A phenylalanine on one helix of the target, a bacterial mRNA interferase, lends its aromatic ring to a site lined with leucines, valines and prolines and edged by arginines. The binder is a 63-residue, three-helix miniprotein. All structures and effects here come from comparing computer predictions of the complex, not from measurement.

Target: MERGEIWLVSLDPTAGHEQQGTRPVLIVTPAAFNRVTRLPVVVPVTSGGNFARTAGFAVSLDGAGIRTTGVVRCDQPRTIDMKARGGKRLERVPEAIMDDVLGRLATILT

Starting binder: QEIAEIMYLARLLRYLYRKAKEGGGDELEDVKELMRQAKPDKRYRKFIEEVMKELEEEEEEEQ

Each variant is compared with the working design, the best up to that point. Swaps such as L9F always refer to the binder.

What happens when L9F, L12I and R14N are made together in helix 1?

Prediction: The variant is far less likely to bind, by the model, and is not carried forward. Beforehand, the binder's Leu9 lies against target Thr29, Pro30 and Phe33, its Leu12 meets target Val41 and Leu109, and its Arg14 hydrogen-bonds to the backbone of target Thr110. Afterward the model cannot place the binder reliably, so the new contacts are unknown and no single swap can be blamed.

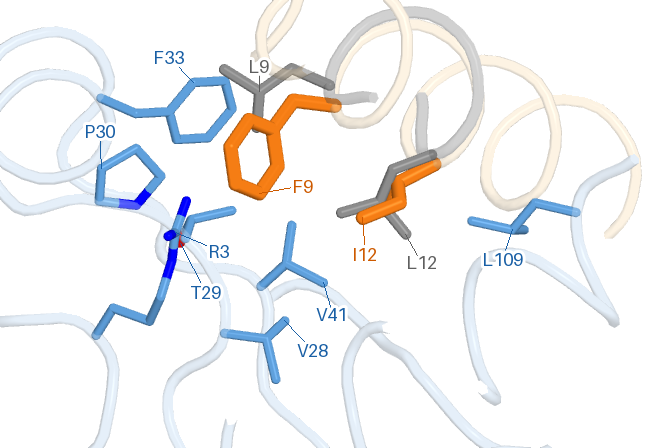
L9F and L12I near target Pro30, Phe33, Val41 and Leu109, with old side chains in gray, new ones in orange and target residues in blue. Only one of the repeated predictions is pictured each time, with dashes for its possible hydrogen bonds; some don't hold up in repeat predictions, and the text doesn't count them.

How does the binder fare with L12Q, R43N and Y44P?

Prediction: A large loss of affinity is expected, and the starting design stays. Again no dependable pose emerges. Glutamine puts a polar amide where Leu12 meets the target's hydrophobic Val41 and Leu109. Proline removes the helix 3 tyrosine that rests on target Phe33 and hydrogen-bonds to its backbone. Either seems a likelier cause than losing Arg43, a binder loop residue that only grazes the target.

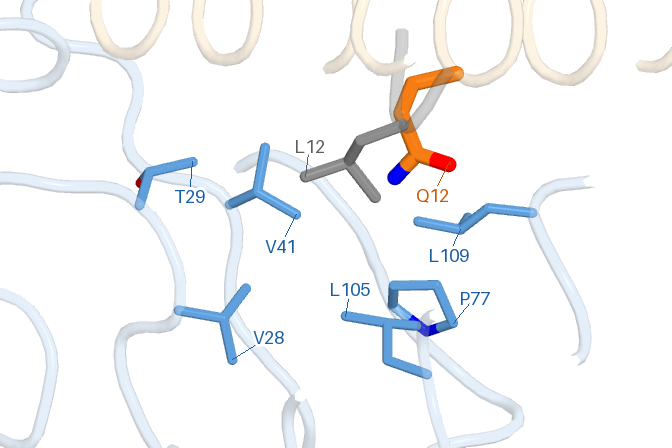
L12Q, with the variant laid onto the earlier pose, near target Val41, Pro77 and Leu109.

What do Y8W and Q37R do as a pair?

Prediction: They are computed to be favorable, and both enter the working design. In helix 1, Tyr8 touches target Leu102 and Leu109, while the broader tryptophan also reaches Val28 and Leu105. In helix 2, Arg37 keeps the glutamine's contact with target Thr37, adds a hydrogen bond to its backbone and extends to Leu39. Either swap could supply the gain, which comes even though binder Leu9 slips off target Thr29.

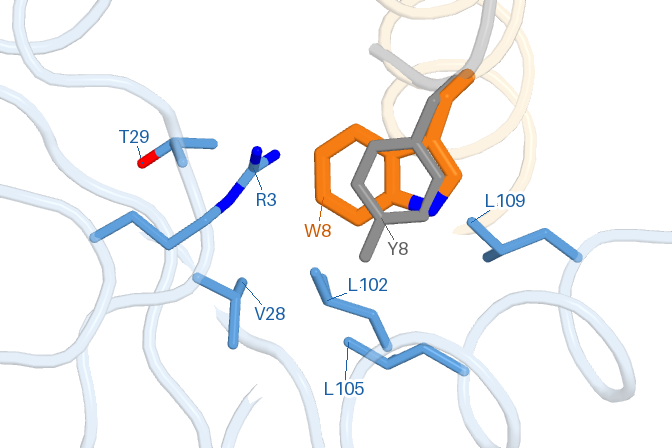
Y8W among target Val28, Leu102, Leu105 and Leu109.

What is the effect of E27Q in helix 2?

Prediction: Affinity is expected to stay about the same, so the swap is not adopted. The glutamate has no consistent partner, whereas glutamine leans on target Arg78 and hydrogen-bonds to the backbone of Thr79. These added contacts bring no clear benefit by themselves.

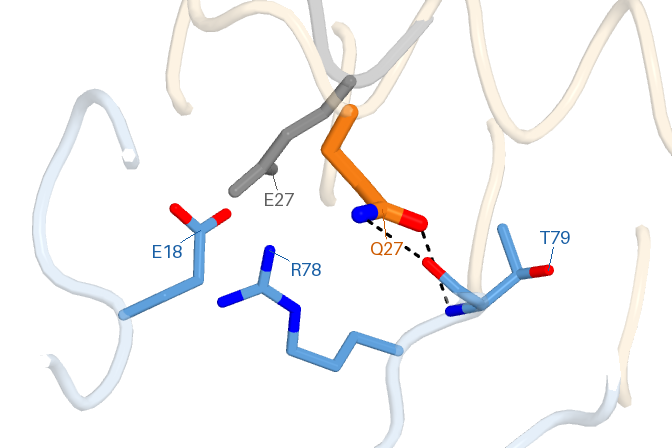
E27Q beside target Arg78 and Thr79.

What about L34Y, further along that helix?

Prediction: By the model, binding becomes much less likely, and leucine stays. Leu34 nestles among target Phe33, Thr37, Leu39 and Thr79. Tyrosine trades Thr37 for Val41, and binder Arg11 loses touch with target Leu109. The long, rigid ring probably crowds this spot and shifts the binder.

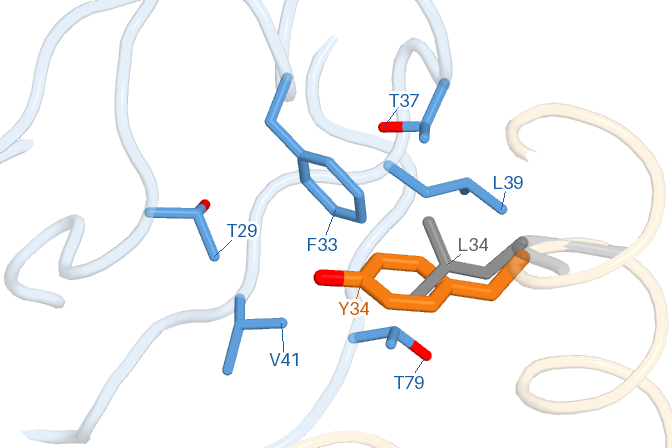
L34Y among target Phe33, Thr37, Leu39, Val41 and Thr79.

How do K19R, F47H and E56A change things?

Prediction: The trio is expected to enhance affinity and is carried forward. Lys19 in helix 1 only brushes the target's Asp75–Pro77 stretch, but arginine, with its longer reach and flat donor group, hydrogen-bonds to the backbone of Pro77. Positions 47 and 56 in helix 3 make no lasting target contact before or after. Arg19 is the visible explanation, though it is not tested alone.

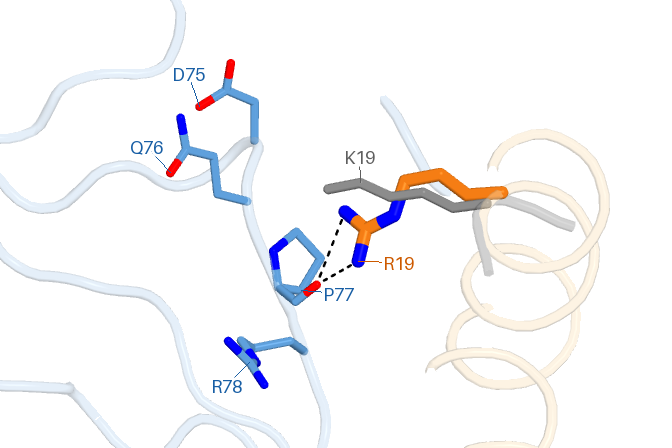
K19R beside target Asp75, Gln76, Pro77 and Arg78.

What follows from A10M in helix 1?

Prediction: The model makes this variant more likely to bind, and Met10 joins the working design. Neither side chain keeps contact with the target, so the contacts do not explain the gain. Methionine may improve the binder's own packing.

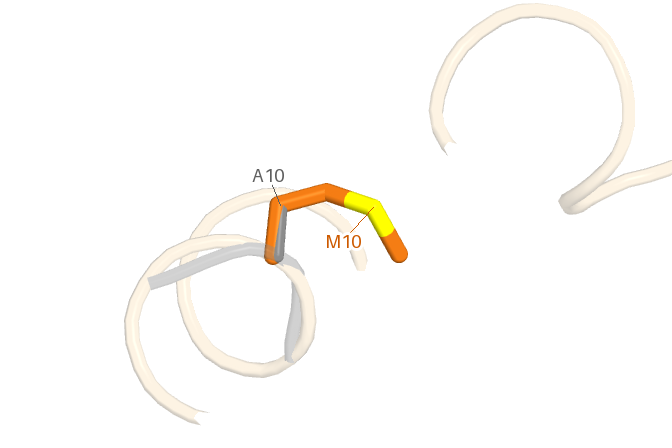
A10M, with no target residue close enough to be drawn.

What comes of combining L12I with R43L?

Prediction: The combination is computed to be unfavorable and is dropped. Ile12 meets target Val41 and Leu109 just as leucine does, while Leu43 gives up the arginine's faint touch on target Ala32. Isoleucine branches closer to the backbone and may fit less well, but the loop swap could also be responsible.

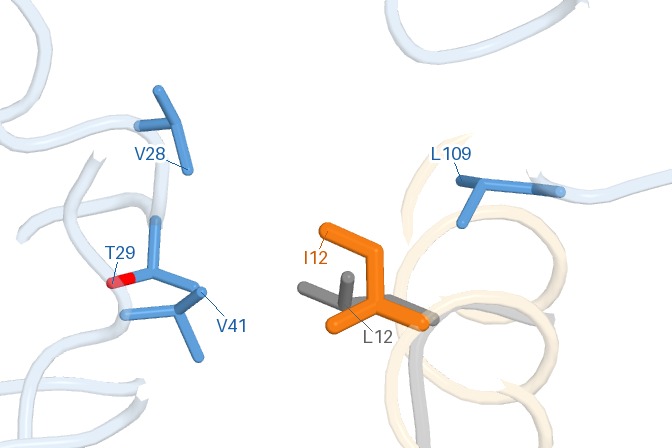
L12I near target Val28, Thr29, Val41 and Leu109.

What does E5Y do near the start of helix 1?

Prediction: It is expected to reduce affinity sharply, so Glu5 remains. The glutamate forms a salt bridge with target Arg3 and rests against Pro30. Tyrosine touches both but has no charge to pair with the arginine, and binder Leu9 loses its contact with Pro30. The broken bridge is a plausible part of the cost.

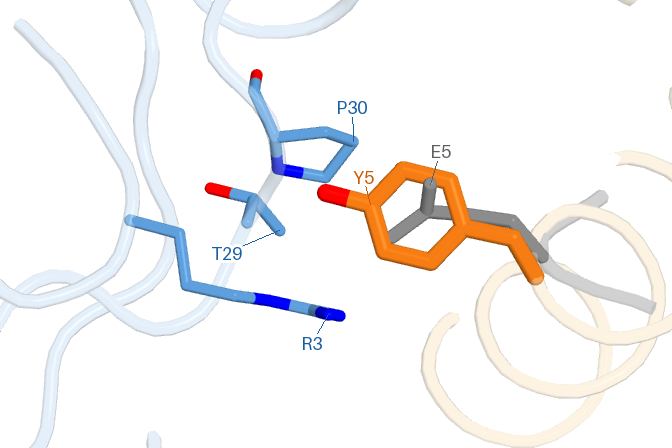
E5Y beside target Arg3, Thr29 and Pro30.

Where do G24D, E27Q, D30L and L34A together leave the design?

Prediction: It is more likely to bind, by the model, and all four swaps are kept. Asp24, in a loop, forms a salt bridge with target Arg78 that glycine could not. In helix 2, Gln27 lies along target Arg78 and Thr79, hydrogen-bonding to the latter's backbone and side chain. Leu30 settles against Thr79, which the aspartate only skimmed.

Ala34 retains just target Leu39 from the leucine's partners. Elsewhere, binder Leu13 gains target Phe33, while binder Leu9 and Asp41 lose target Pro30 and Val36, respectively. Since E27Q alone changes little, the benefit probably depends on the other swaps or their combination.

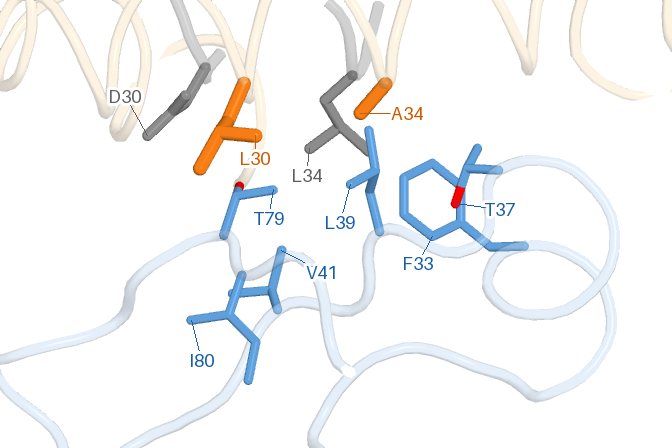
L34A and D30L near target Phe33, Thr37, Leu39 and Thr79.

What is the result of Q1S at the binder's N-terminus?

Prediction: The swap is computed to be favorable and goes into the working design. Neither glutamine nor serine holds a contact with the target, so the interface offers no explanation.

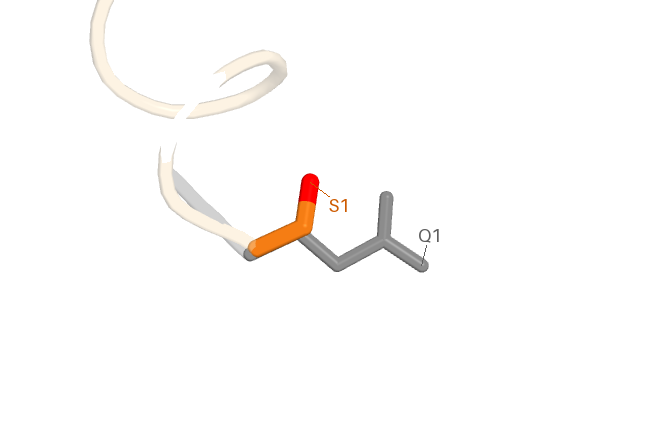
Q1S, with no target residue near enough to appear.

How does L16F play out in helix 1?

Prediction: Binding is far less likely, by the model, and the swap is discarded. Leu16 spans target Val41 and Pro77. Phenylalanine leaves Val41 for Arg78, and neighboring binder Tyr15 comes away from Pro77. The ring seems too bulky for the space that leucine fills.

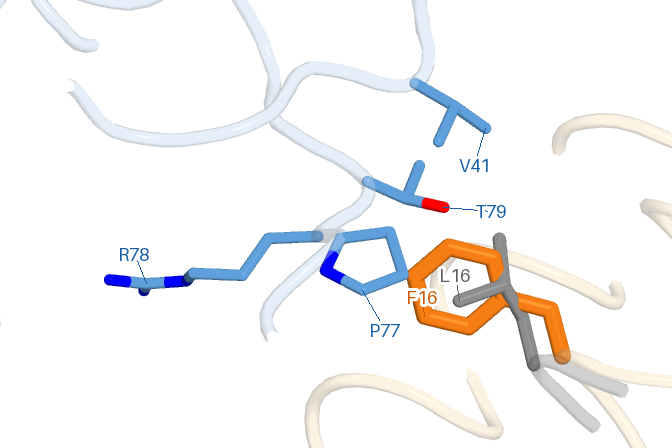
L16F near target Val41, Pro77, Arg78 and Thr79.

What does A38L bring to helix 2?

Prediction: The swap is computed to be roughly neutral, and alanine stays. Ala38 touches target Phe33, and leucine adds Val36 and Thr37. Binder Leu9 regains target Pro30, but binder Arg37 loses target Leu39 and the binder's Tyr44 stops resting against Phe33. Gains and losses appear to cancel.

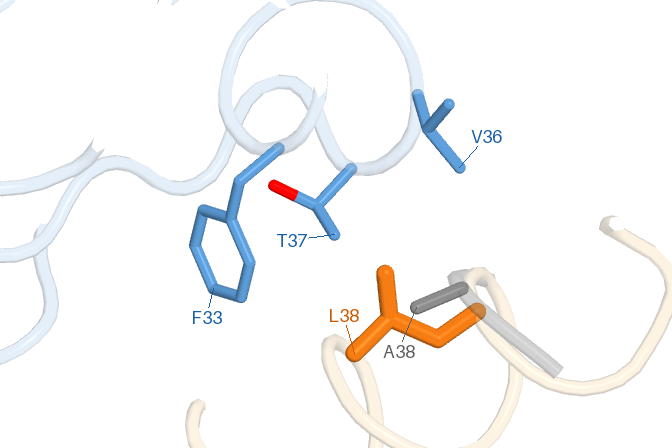
A38L beside target Phe33, Val36 and Thr37.

What happens with L9A, L12V and R43L?

Prediction: These swaps are expected to reduce affinity and are left behind. Ala9 still touches target Phe33, and Val12 still meets Val41 and Leu109, but smaller side chains presumably fill the space less well. Binder Trp8 picks up target Thr29 as binder Arg11 loses Leu109. Leu43 removes a positive charge near target Arg35, yet any relief is not enough.

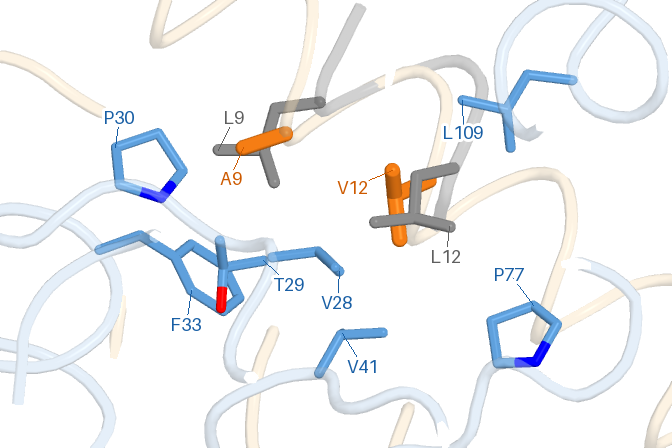
L12V and L9A near target Pro30, Phe33, Val41 and Leu109.

How does the set E5D, Y15F, A38P and Y44K perform?

Prediction: It is computed to be strongly unfavorable, and the working design stands. Asp5 keeps the salt bridge to target Arg3 but no longer reaches Pro30. Phe15 preserves the tyrosine's contacts with target Pro77, Ile108 and Leu109. Pro38 adds target Thr37 to Phe33, though proline tends to distort a helix. Lys44 forfeits the tyrosine's hydrogen bond and its contacts with target Phe33 and Val36. The last two swaps are the likeliest causes, but neither is isolated.

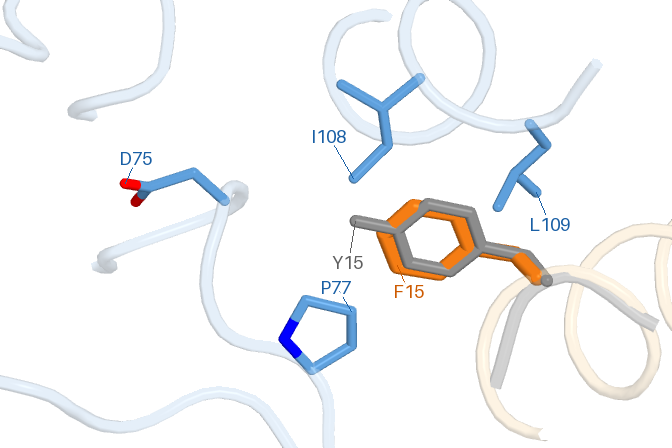
Y15F beside target Pro77, Ile108 and Leu109.

And what of E5W, R11A, L13F and R37M?

Prediction: A steep drop in affinity is expected, so none is retained. Trp5 touches target Arg3 and Leu102 but cannot form the salt bridge. Met37 still meets target Thr37 but loses the backbone hydrogen bond and Leu39. Ala11 and Phe13 keep their target partners, Leu109 and Phe33, while binder Tyr44 loses its hydrogen bond. The vanished polar links may together account for the decline.

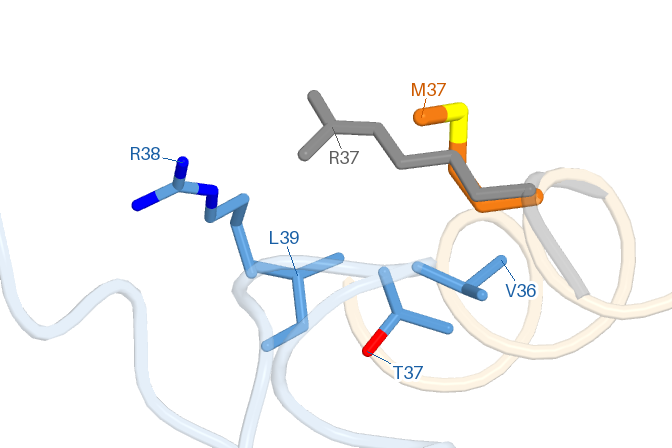
R37M near target Val36, Thr37, Arg38 and Leu39.

What does A34V change in helix 2?

Prediction: By the model, the variant is about as likely to bind as before, and Ala34 remains. Valine adds target Phe33, Thr37 and Thr79 to Leu39. Binder Leu9 and Asp41 recover earlier contacts, while binder Ala38 loses target Phe33. The spot evidently has room for valine without needing it.

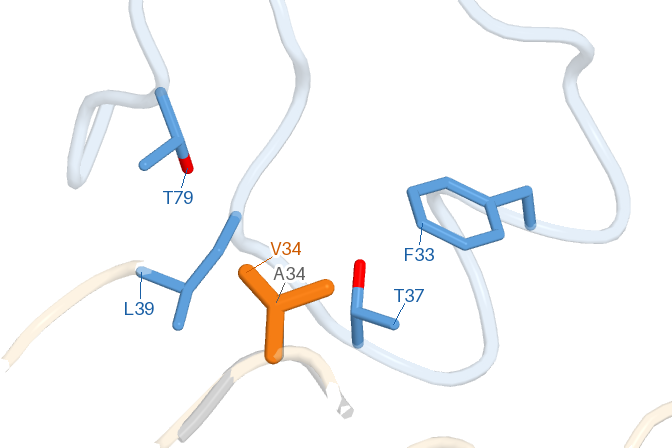
A34V among target Phe33, Thr37, Leu39 and Thr79.

The best design overall carries Q1S, Y8W, A10M, K19R, G24D, E27Q, D30L, L34A, Q37R, F47H and E56A. Its interface is modelled with confidence, and it is predicted to be far more likely to bind than the starting design.

Final binder: SEIAEIMWLMRLLRYLYRRAKEGDGDQLELVKEAMRRAKPDKRYRKHIEEVMKELAEEEEEEQ

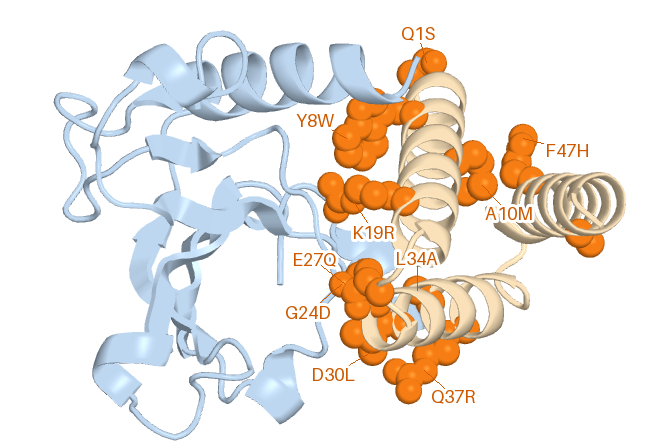
The final complex, with the target pale blue, the binder pale orange and side chains that differ from the start as orange spheres.

What does this target want from a binder?

The predictions favor a closely fitted hydrophobic face on binder helix 1. Tryptophan at position 8 covers target Val28, Leu102 and Leu109. Leucines at 12 and 16 meet target Val41, those at 9 and 13 meet Phe33, and Tyr15 lies across target Pro77, Ile108 and Leu109. Helix 2 is best served by a small or medium aliphatic residue at 34, beside target Leu39, and helix 3 by tyrosine at 44, against target Phe33.

Around that face, the predictions favor glutamate at 5 for target Arg3 and arginines at 19 and 37 to bond with the target's backbone. Binder Gln27 and Leu30 engage target Thr79, though the bridge from binder Asp24 to Arg78 is not a steady feature of the final model. Several of these preferences rest on grouped swaps and are less certain individually.

The clearest predicted liabilities are aromatic rings at binder positions 5, 16 and 34. Every variant that replaces binder Leu12 or Tyr44 also fares worse, though always alongside other swaps. Extra contacts alone do not guarantee a predicted gain, especially when they displace a neighbor's.